The target is a bacterial Nudix hydrolase domain-containing protein.

Target sequence: MRDELIQIVDENNREIGTAPRRRMRAEVLIHRACYILVSNSAGELLLQRRTLTKDIYPGALEVAAGGVVLAGESYELSAARELAEELGICGVELRRRFDHFHDAPDNRVWGRVYTCTWDGRLILQPEEVSEAFFLPPAEALARCRCEPSTPDGRVILERLLAQPAGE

Starting nanobody, numbered sequentially along the chain: QVQLQESGGGLVQAGGSLRLSCVASGRISSTSLLVWFRQAPGKERKFVAAILRGSTAYAESVKGRFTISRDNAKNTVHLQMNSLKPEDTAVYYCHSFDLSTGQEYWGKGTQVTVSS

Folding the sequences together gives this model.
């Protein structure tokens, strides 16, 4: 497994260096991640289930596609790459919604949240995603509040749904 | 502190109807997600229905039979349950989550038993 170089930032999301993924995780270094909430034309939100082989949050529900931004990678390039790799989604317009700092004892990350619309076929990356399905947003949040789910994804969904417009 | 209290449960024959109510002791904000969950004996708690800003969602197993609604003036959420089946037997829980403040509350549940 490759030990990818990760973009490291400070508490104000300013670039301060790079580190291998293992060091970023071991030292809980502040890094960047993209989060992409995918909807279909009916307004339903895509949920994913993480495989049981994931090193964090195995088997958990996750409302956003995405991942860690690599050294030298922009948020937008990272988001497009992760959509293609995890879900087989290409050629979509990414709408930037907000930035979100997740600051927990095991994970400190400057997230950038995007939305996009996809009605095509999903091609799941089997090493990462065990299942995916579309749900109305209220049901998606209700499920994430009663089943194990990624904590950063849950908070991002809550914040997105708190906004009265667009969704 | 808001408290939620469910009522309207009971014993009913298959094909019958019940109307559950969940009354909040304080004001439920317009940004609150309101949810009914249910838990059958020995099973995990499962989603039944939700309402957020007038938008509703239902578990597949209850679509067309159950209706969630909200009465803001009375701080009450309802679950109208029609065409009840024995598999609907469970304790039904009301849950609220305020998206703007992060405050959440759970009711103590009301038993629904559907006999064949």
């Amino acid at each position: 497994m490759r030990d990818e170089l990760i973009q490291i930032v400070d508490e104000n999301n300013r670039e301060i260096g790079t580190a291998p993924r293992r060091r970023m995780r071991a030292e809980v270094l502040i890094h960047r991640a993209c989060y992409i909430l995918v909807s279909n034309s009916a307004g339903e939100l895509l949920l994913q289930r993480r495989t049981l082989t994931k090193d964090i949050y195995p088997g958990a529900l996750e409302v956003a596609a995405g991942g860690v931004v690599l050294a030298g990678e922009s948020y937008e390039l990272s988001a497009a790459r992760e959509l293609a790799e995890e879900l087989g989604i290409c050629g979509v317009e990414l709408r930037r919604r907000f930035d979100h700092f997740h600051d927990a004892p095991d994970n400190r990350v400057w997230g950038r949240v995007y939305t996009c619309t996809w009605d095509g076929r999903l091609i799941l990356q089997p090493e990462e995603v065990s299942e995916a399905f579309f749900l109305p947003p209220a049901e998606a949040l209700a499920r994430c509040r009663c089943e194990p789910s990624t904590p950063d994804g849950r908070v991002i969904l809550e914040r997105l749904l708190a906004q009265p417009a667009g969704e | 502190q808001v408290q939620l209290q469910e009522s309207g449960g009971g014993l009913v024959q298959a094909g019958g109807s019940l109307r559950l109510s969940c009354v909040a002791s304080g004001r439920i904000s317009s940004t609150s997600l309101l949810v009914w969950f249910r838990q059958a004996p020995g099973k995990e708690r499962k989603f039944v229905a939700a309402i957020l800003r007038g938008s509703t969602a239902y578990a597949e197993s209850v679509k067309g039979r159950f209706t969630i609604s909200r009465d803001n003036a009375k701080n009450t959420v309802h679950l109208q349950m029609n065409s009840l089946k024995p598999e609907d037997t469970a304790v039904y829980y009301c849950h609220s989550f305020d998206l703007s403040t992060g405050q959440e509350y759970w009711g103590k549940g009301t038993q629904v038993t559907v006999s064949s």

All structures and binding effects described here are computed, not measured.

The first trial replaces R with M at position 53, in the binder's CDR2. The predicted interaction with the target is strengthened. R53 hydrogen-bonds to the backbone of target L161 and A162, whereas M53 only grazes L161. Losing hydrogen bonds does not explain a gain, but the variant becomes the baseline.

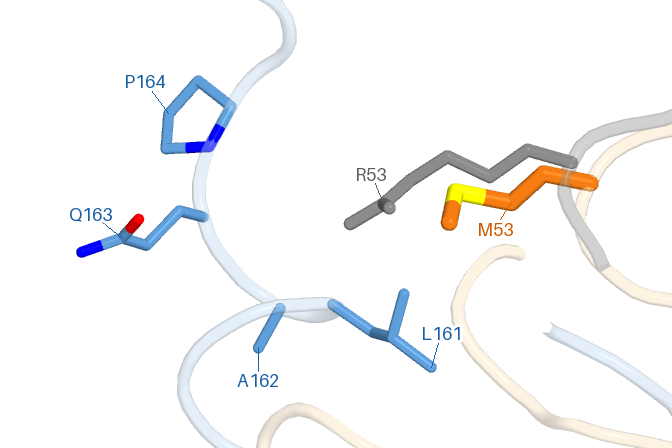
R to M at position 53 near target L161, A162, Q163 and P164, with the old side chain gray, the new one orange and the target's residues blue. Dashes in these pictures mark polar contacts in a single prediction; the text counts only contacts that most of the models share.

The next trial changes F to Y at position 97, in CDR3. According to the structural model, this greatly decreases binding. F97 packs against target R145 and E158, while the variant has no reliable placement on the target. The contacts do not show why an added hydroxyl costs so much in this baseline, and F97 stays.

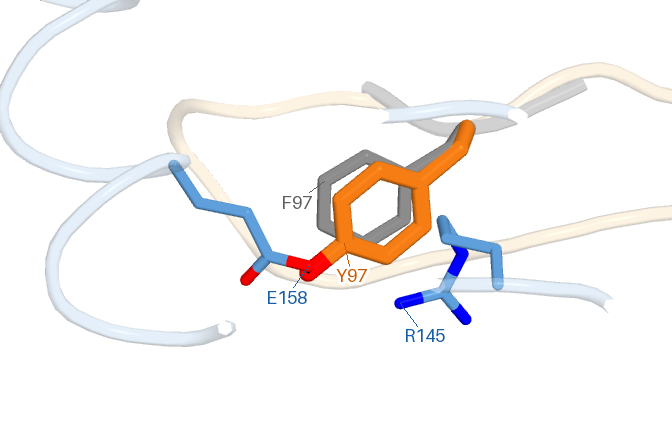
F to Y at position 97, with target R145 and E158.

E to K at position 104, also in CDR3, yields a much looser predicted binder. E104 forms a salt bridge with target R145, and with lysine the model cannot settle on a complex. Reversing the charge probably turns attraction into repulsion. The replacement is dropped.

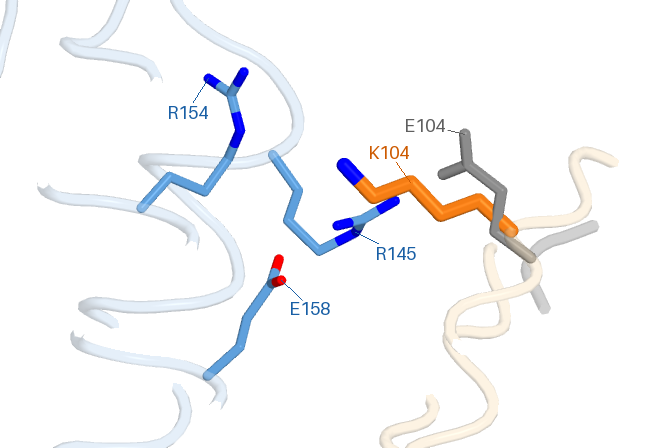
E to K at position 104, laid onto the earlier design's pose, with target R145, R154 and E158.

With V to F at position 35, in CDR1, the complex is likely far looser than the baseline. V35 rests against target A142, and the phenylalanine variant finds no convincing pose. An alanine on a helix lets the binder approach closely, which may leave no room for a ring. V35 is kept.

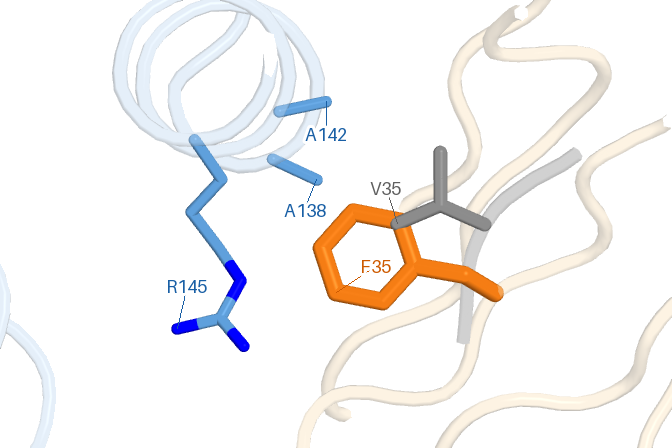
V to F at position 35, with target A138, A142 and R145.

One trial combines L to V at position 33 (CDR1), A to L at position 57 (CDR2) and H to W at position 95 (CDR3). The predicted interaction is greatly weakened. In the baseline, L33 lies against target A138, L141 and A142, A57 meets target P136 and E139, and H95 hydrogen-bonds to target R145. The variant cannot be placed with confidence. Lost packing at 33 or crowding at 57 or 95 could each be responsible, and none of these replacements is carried forward.

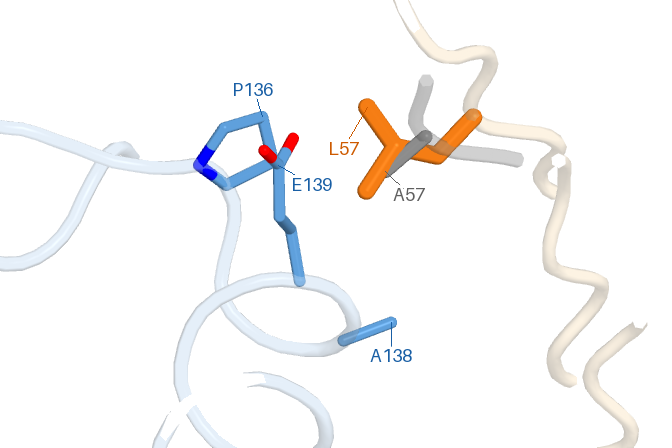
A to L at position 57, with target P136, A138 and E139.

In the model, E to A at position 104 decreases binding. The salt bridge to target R145 gives way to a marginal contact. Removing the charge does less harm than reversing it, which suggests that the negative charge itself matters. E104 remains.

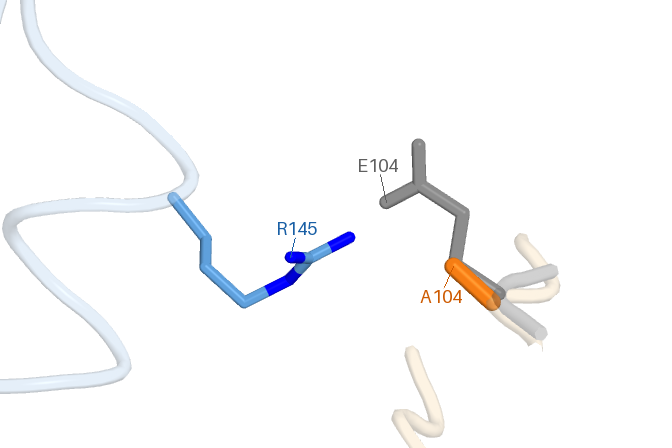
E to A at position 104, with target R145.

V to W at position 35 is predicted to give a far looser binder. Where valine packs against target A142, tryptophan leaves the complex without a dependable pose. This matches phenylalanine and supports the idea that the space is too small for an aromatic side chain. The baseline is unchanged.

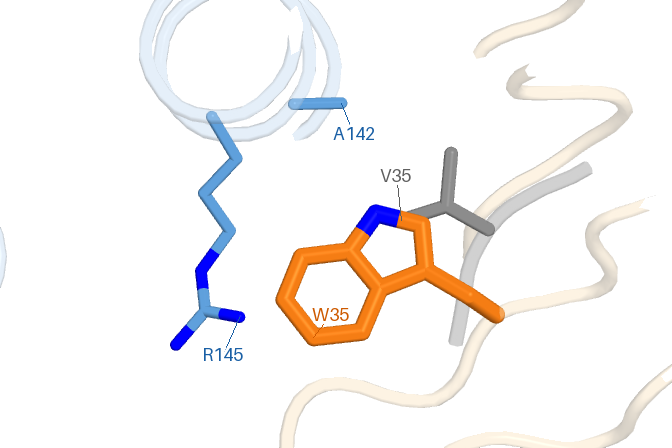
V to W at position 35, with target A142 and R145.

The complex bearing A to G at position 57 is likely tighter than the baseline. A57 packs against target P136 and E139, while glycine only brushes E139. Elsewhere in CDR2, L52 gains packing with target A138 and L161, and S55 with target P137. In exchange, binder V35 and F37 lose target A142, and binder L99 loses target E158. Removing the methyl group seems to let CDR2 settle differently against the target. This variant is the new baseline.

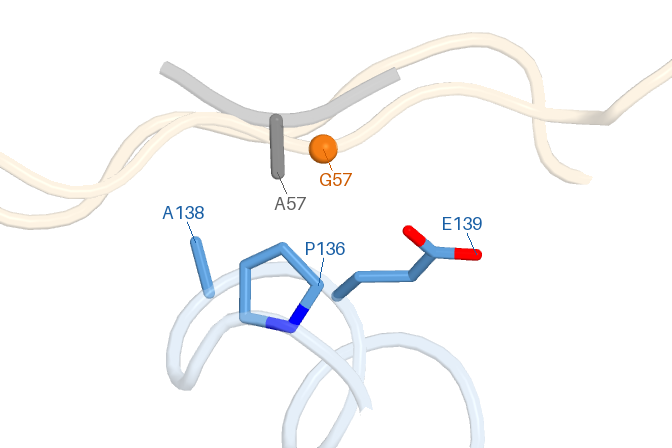
A to G at position 57, with target P136, A138 and E139.

The following trial makes T to V at position 31 (CDR1), L to F at position 52 and M to R at position 53 (both CDR2). The modelled interaction is strengthened. V31 packs against target A162, which threonine hardly reaches. F52 keeps the leucine's contacts with target A138 and L161 and adds L141, a nonpolar patch that suits a broad ring. R53 turns methionine's faint touch into hydrogen bonds with the backbone of target L161 and Q163, near a helix end where carbonyls tend to be free. Binder L99 also regains target E158.

All three replacements enter the baseline, and none can be credited alone. In particular, the trial does not show that arginine now outperforms methionine.

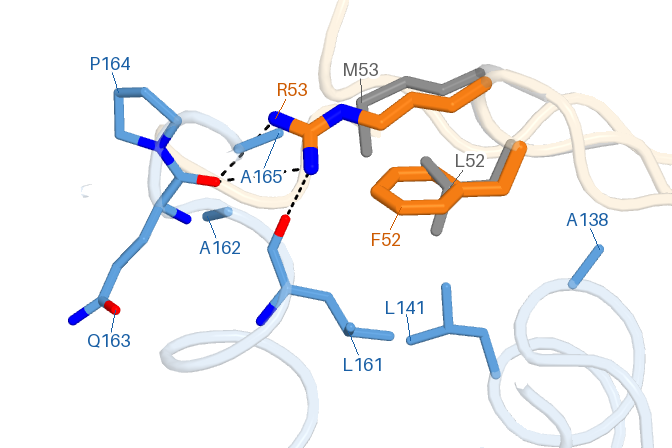
L to F at position 52 and M to R at position 53, with target A138, L141 and L161 through A165.

According to the model, S to L at position 100, in CDR3, leaves binding essentially unaffected. Leucine packs against target A162, which serine only skims, but the neighboring binder L99 loses that same contact. One leucine apparently substitutes for the other, and S100 is retained.

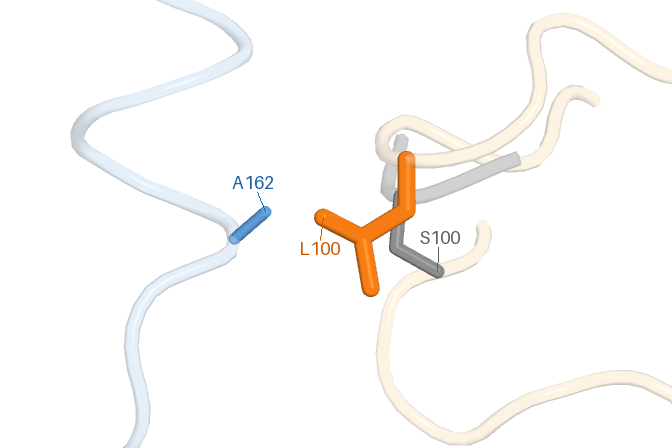
S to L at position 100, with target A162.

F to W at position 97 yields a looser predicted binder. Tryptophan still lies against target R145 and E158, but binder L99 loses its packing with target A162. The larger ring may nudge CDR3 out of place without adding a partner. F97 stays.

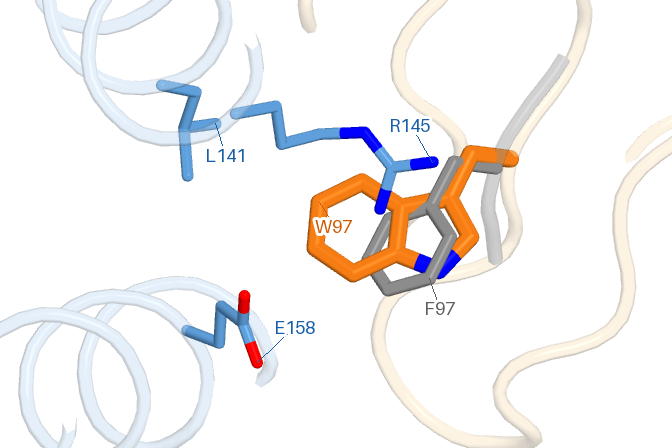
F to W at position 97, with target L141, R145 and E158.

With I to L at position 51, in CDR2, the complex is likely no different from the baseline. Both residues make only glancing contact with target A138, so the swap probably matters little to the interface. A hydrogen bond from binder H95 to target R145 appears without evident benefit, and the replacement is not adopted.

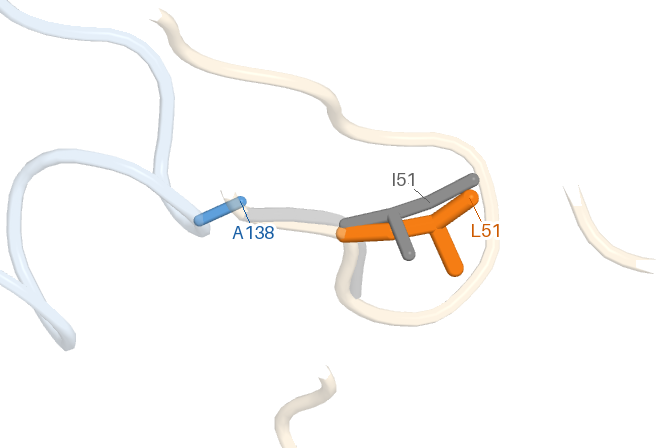
I to L at position 51, with target A138.

Another trial joins S to R at position 30 (CDR1), F to Y at position 97 and S to L at position 100. The predicted interaction is preserved. Neither residue at 30 makes lasting contact with the target. Y97 keeps the packing against target R145 and E158 and adds a hydrogen bond to E158. L100 packs against target A162, and binder H95 hydrogen-bonds to target R145.

Tyrosine is accommodated here, so its earlier large loss appears to depend on the surrounding sequence. The added contacts bring no net gain, and the baseline stands.

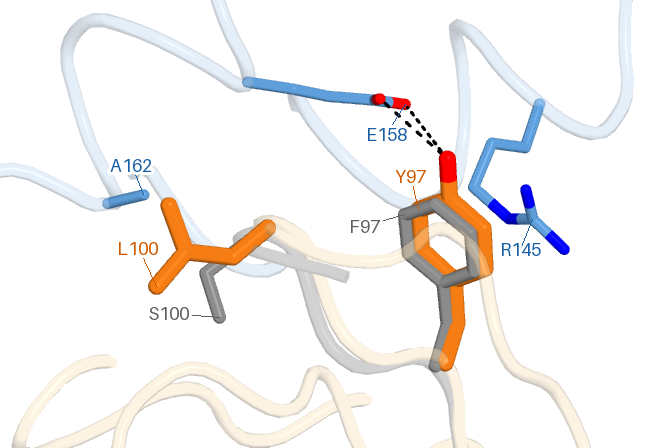
F to Y at position 97 and S to L at position 100, with target R145, E158 and A162.

A to M at position 50, in CDR2, sharply decreases modelled binding. A50 sits against target A138, and the methionine variant has no trustworthy pose. Two facing alanines suggest a close fit that a long side chain would force apart. A50 is kept.

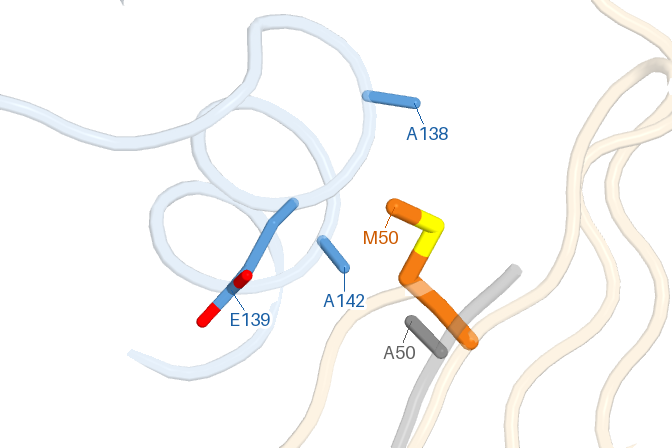
A to M at position 50, with target A138, E139 and A142.

F to Y at position 97, G to K at position 102 and Q to E at position 103, all in CDR3, yield a binder predicted to match the baseline. Y97 again packs against target R145 and E158 and hydrogen-bonds to E158. K102 forms a salt bridge with E158 where glycine has no steady contact, and position 103 stays clear of the target. Binder H95 bonds to target R145, but binder L99 loses target A162. The new polar contacts may merely offset the lost packing and the cost of displacing water. The set is not carried forward.

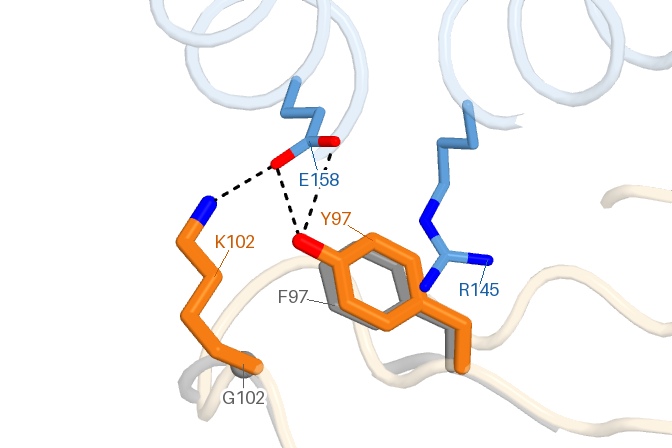
F to Y at position 97 and G to K at position 102, with target R145 and E158.

The complex with Q to A at position 103 is likely about as tight as the baseline. Neither side chain engages the target, which probably explains the tolerance. Binder F37 loses its contact with target C146 at no apparent cost. Q103 remains.

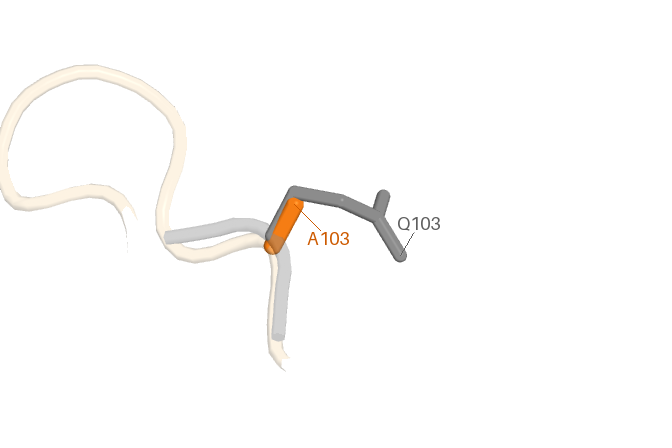
Q to A at position 103, with no target residue close enough to be drawn.

In the variant with G to A at position 57, the predicted interaction is weakened. Alanine packs against target A138 and E139, which glycine scarcely touches, but binder F47 loses E139 and binder A50 loses A138. The methyl group seems to prop its neighbors away from the target. This agrees with the earlier gain from glycine, and G57 stays.

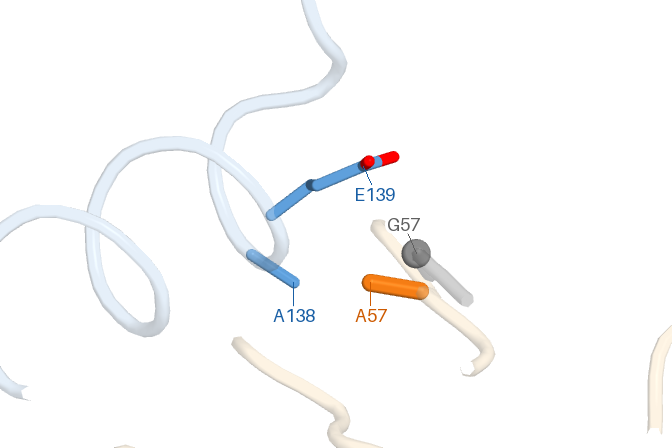
G to A at position 57, with target A138 and E139.

The best design overall is predicted to bind far better than the starting nanobody. It carries T to V at position 31, L to F at position 52 and A to G at position 57, with the original R restored at position 53.

Final sequence: QVQLQESGGGLVQAGGSLRLSCVASGRISSVSLLVWFRQAPGKERKFVAAIFRGSTGYAESVKGRFTISRDNAKNTVHLQMNSLKPEDTAVYYCHSFDLSTGQEYWGKGTQVTVSS

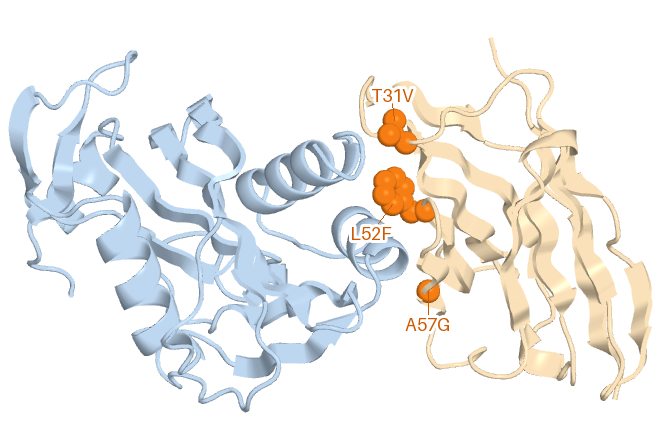
The whole final complex, with the target pale blue, the binder pale orange and the side chains that differ from the start as orange spheres.

The predictions favor a close, largely nonpolar fit over the target's helical residues A138, L141, A142, L161 and A162. Binder V31, L33, A50, F52 and L99 cover this patch, while framework F37 and F47 reach target C146, E139 and A142. At the edge, binder S55 packs against target P137 and hydrogen-bonds to the backbone of A138. Binder R53 bonds to the backbone of target L161 and Q163, although methionine also serves in an earlier baseline.

Around target R145 and E158, the predictions favor an acidic residue at binder position 104 and phenylalanine at 97, with tyrosine tolerated only in some sequences. Near target A138, E139 and A142, they favor small binder residues: glycine at 57, alanine at 50 and valine at 35. They disfavor aromatic rings at 35, a long side chain at 50, tryptophan at 97, and loss or reversal of the charge at 104. Extra contacts from binder positions 100 and 102 bring no predicted advantage in the variants tried.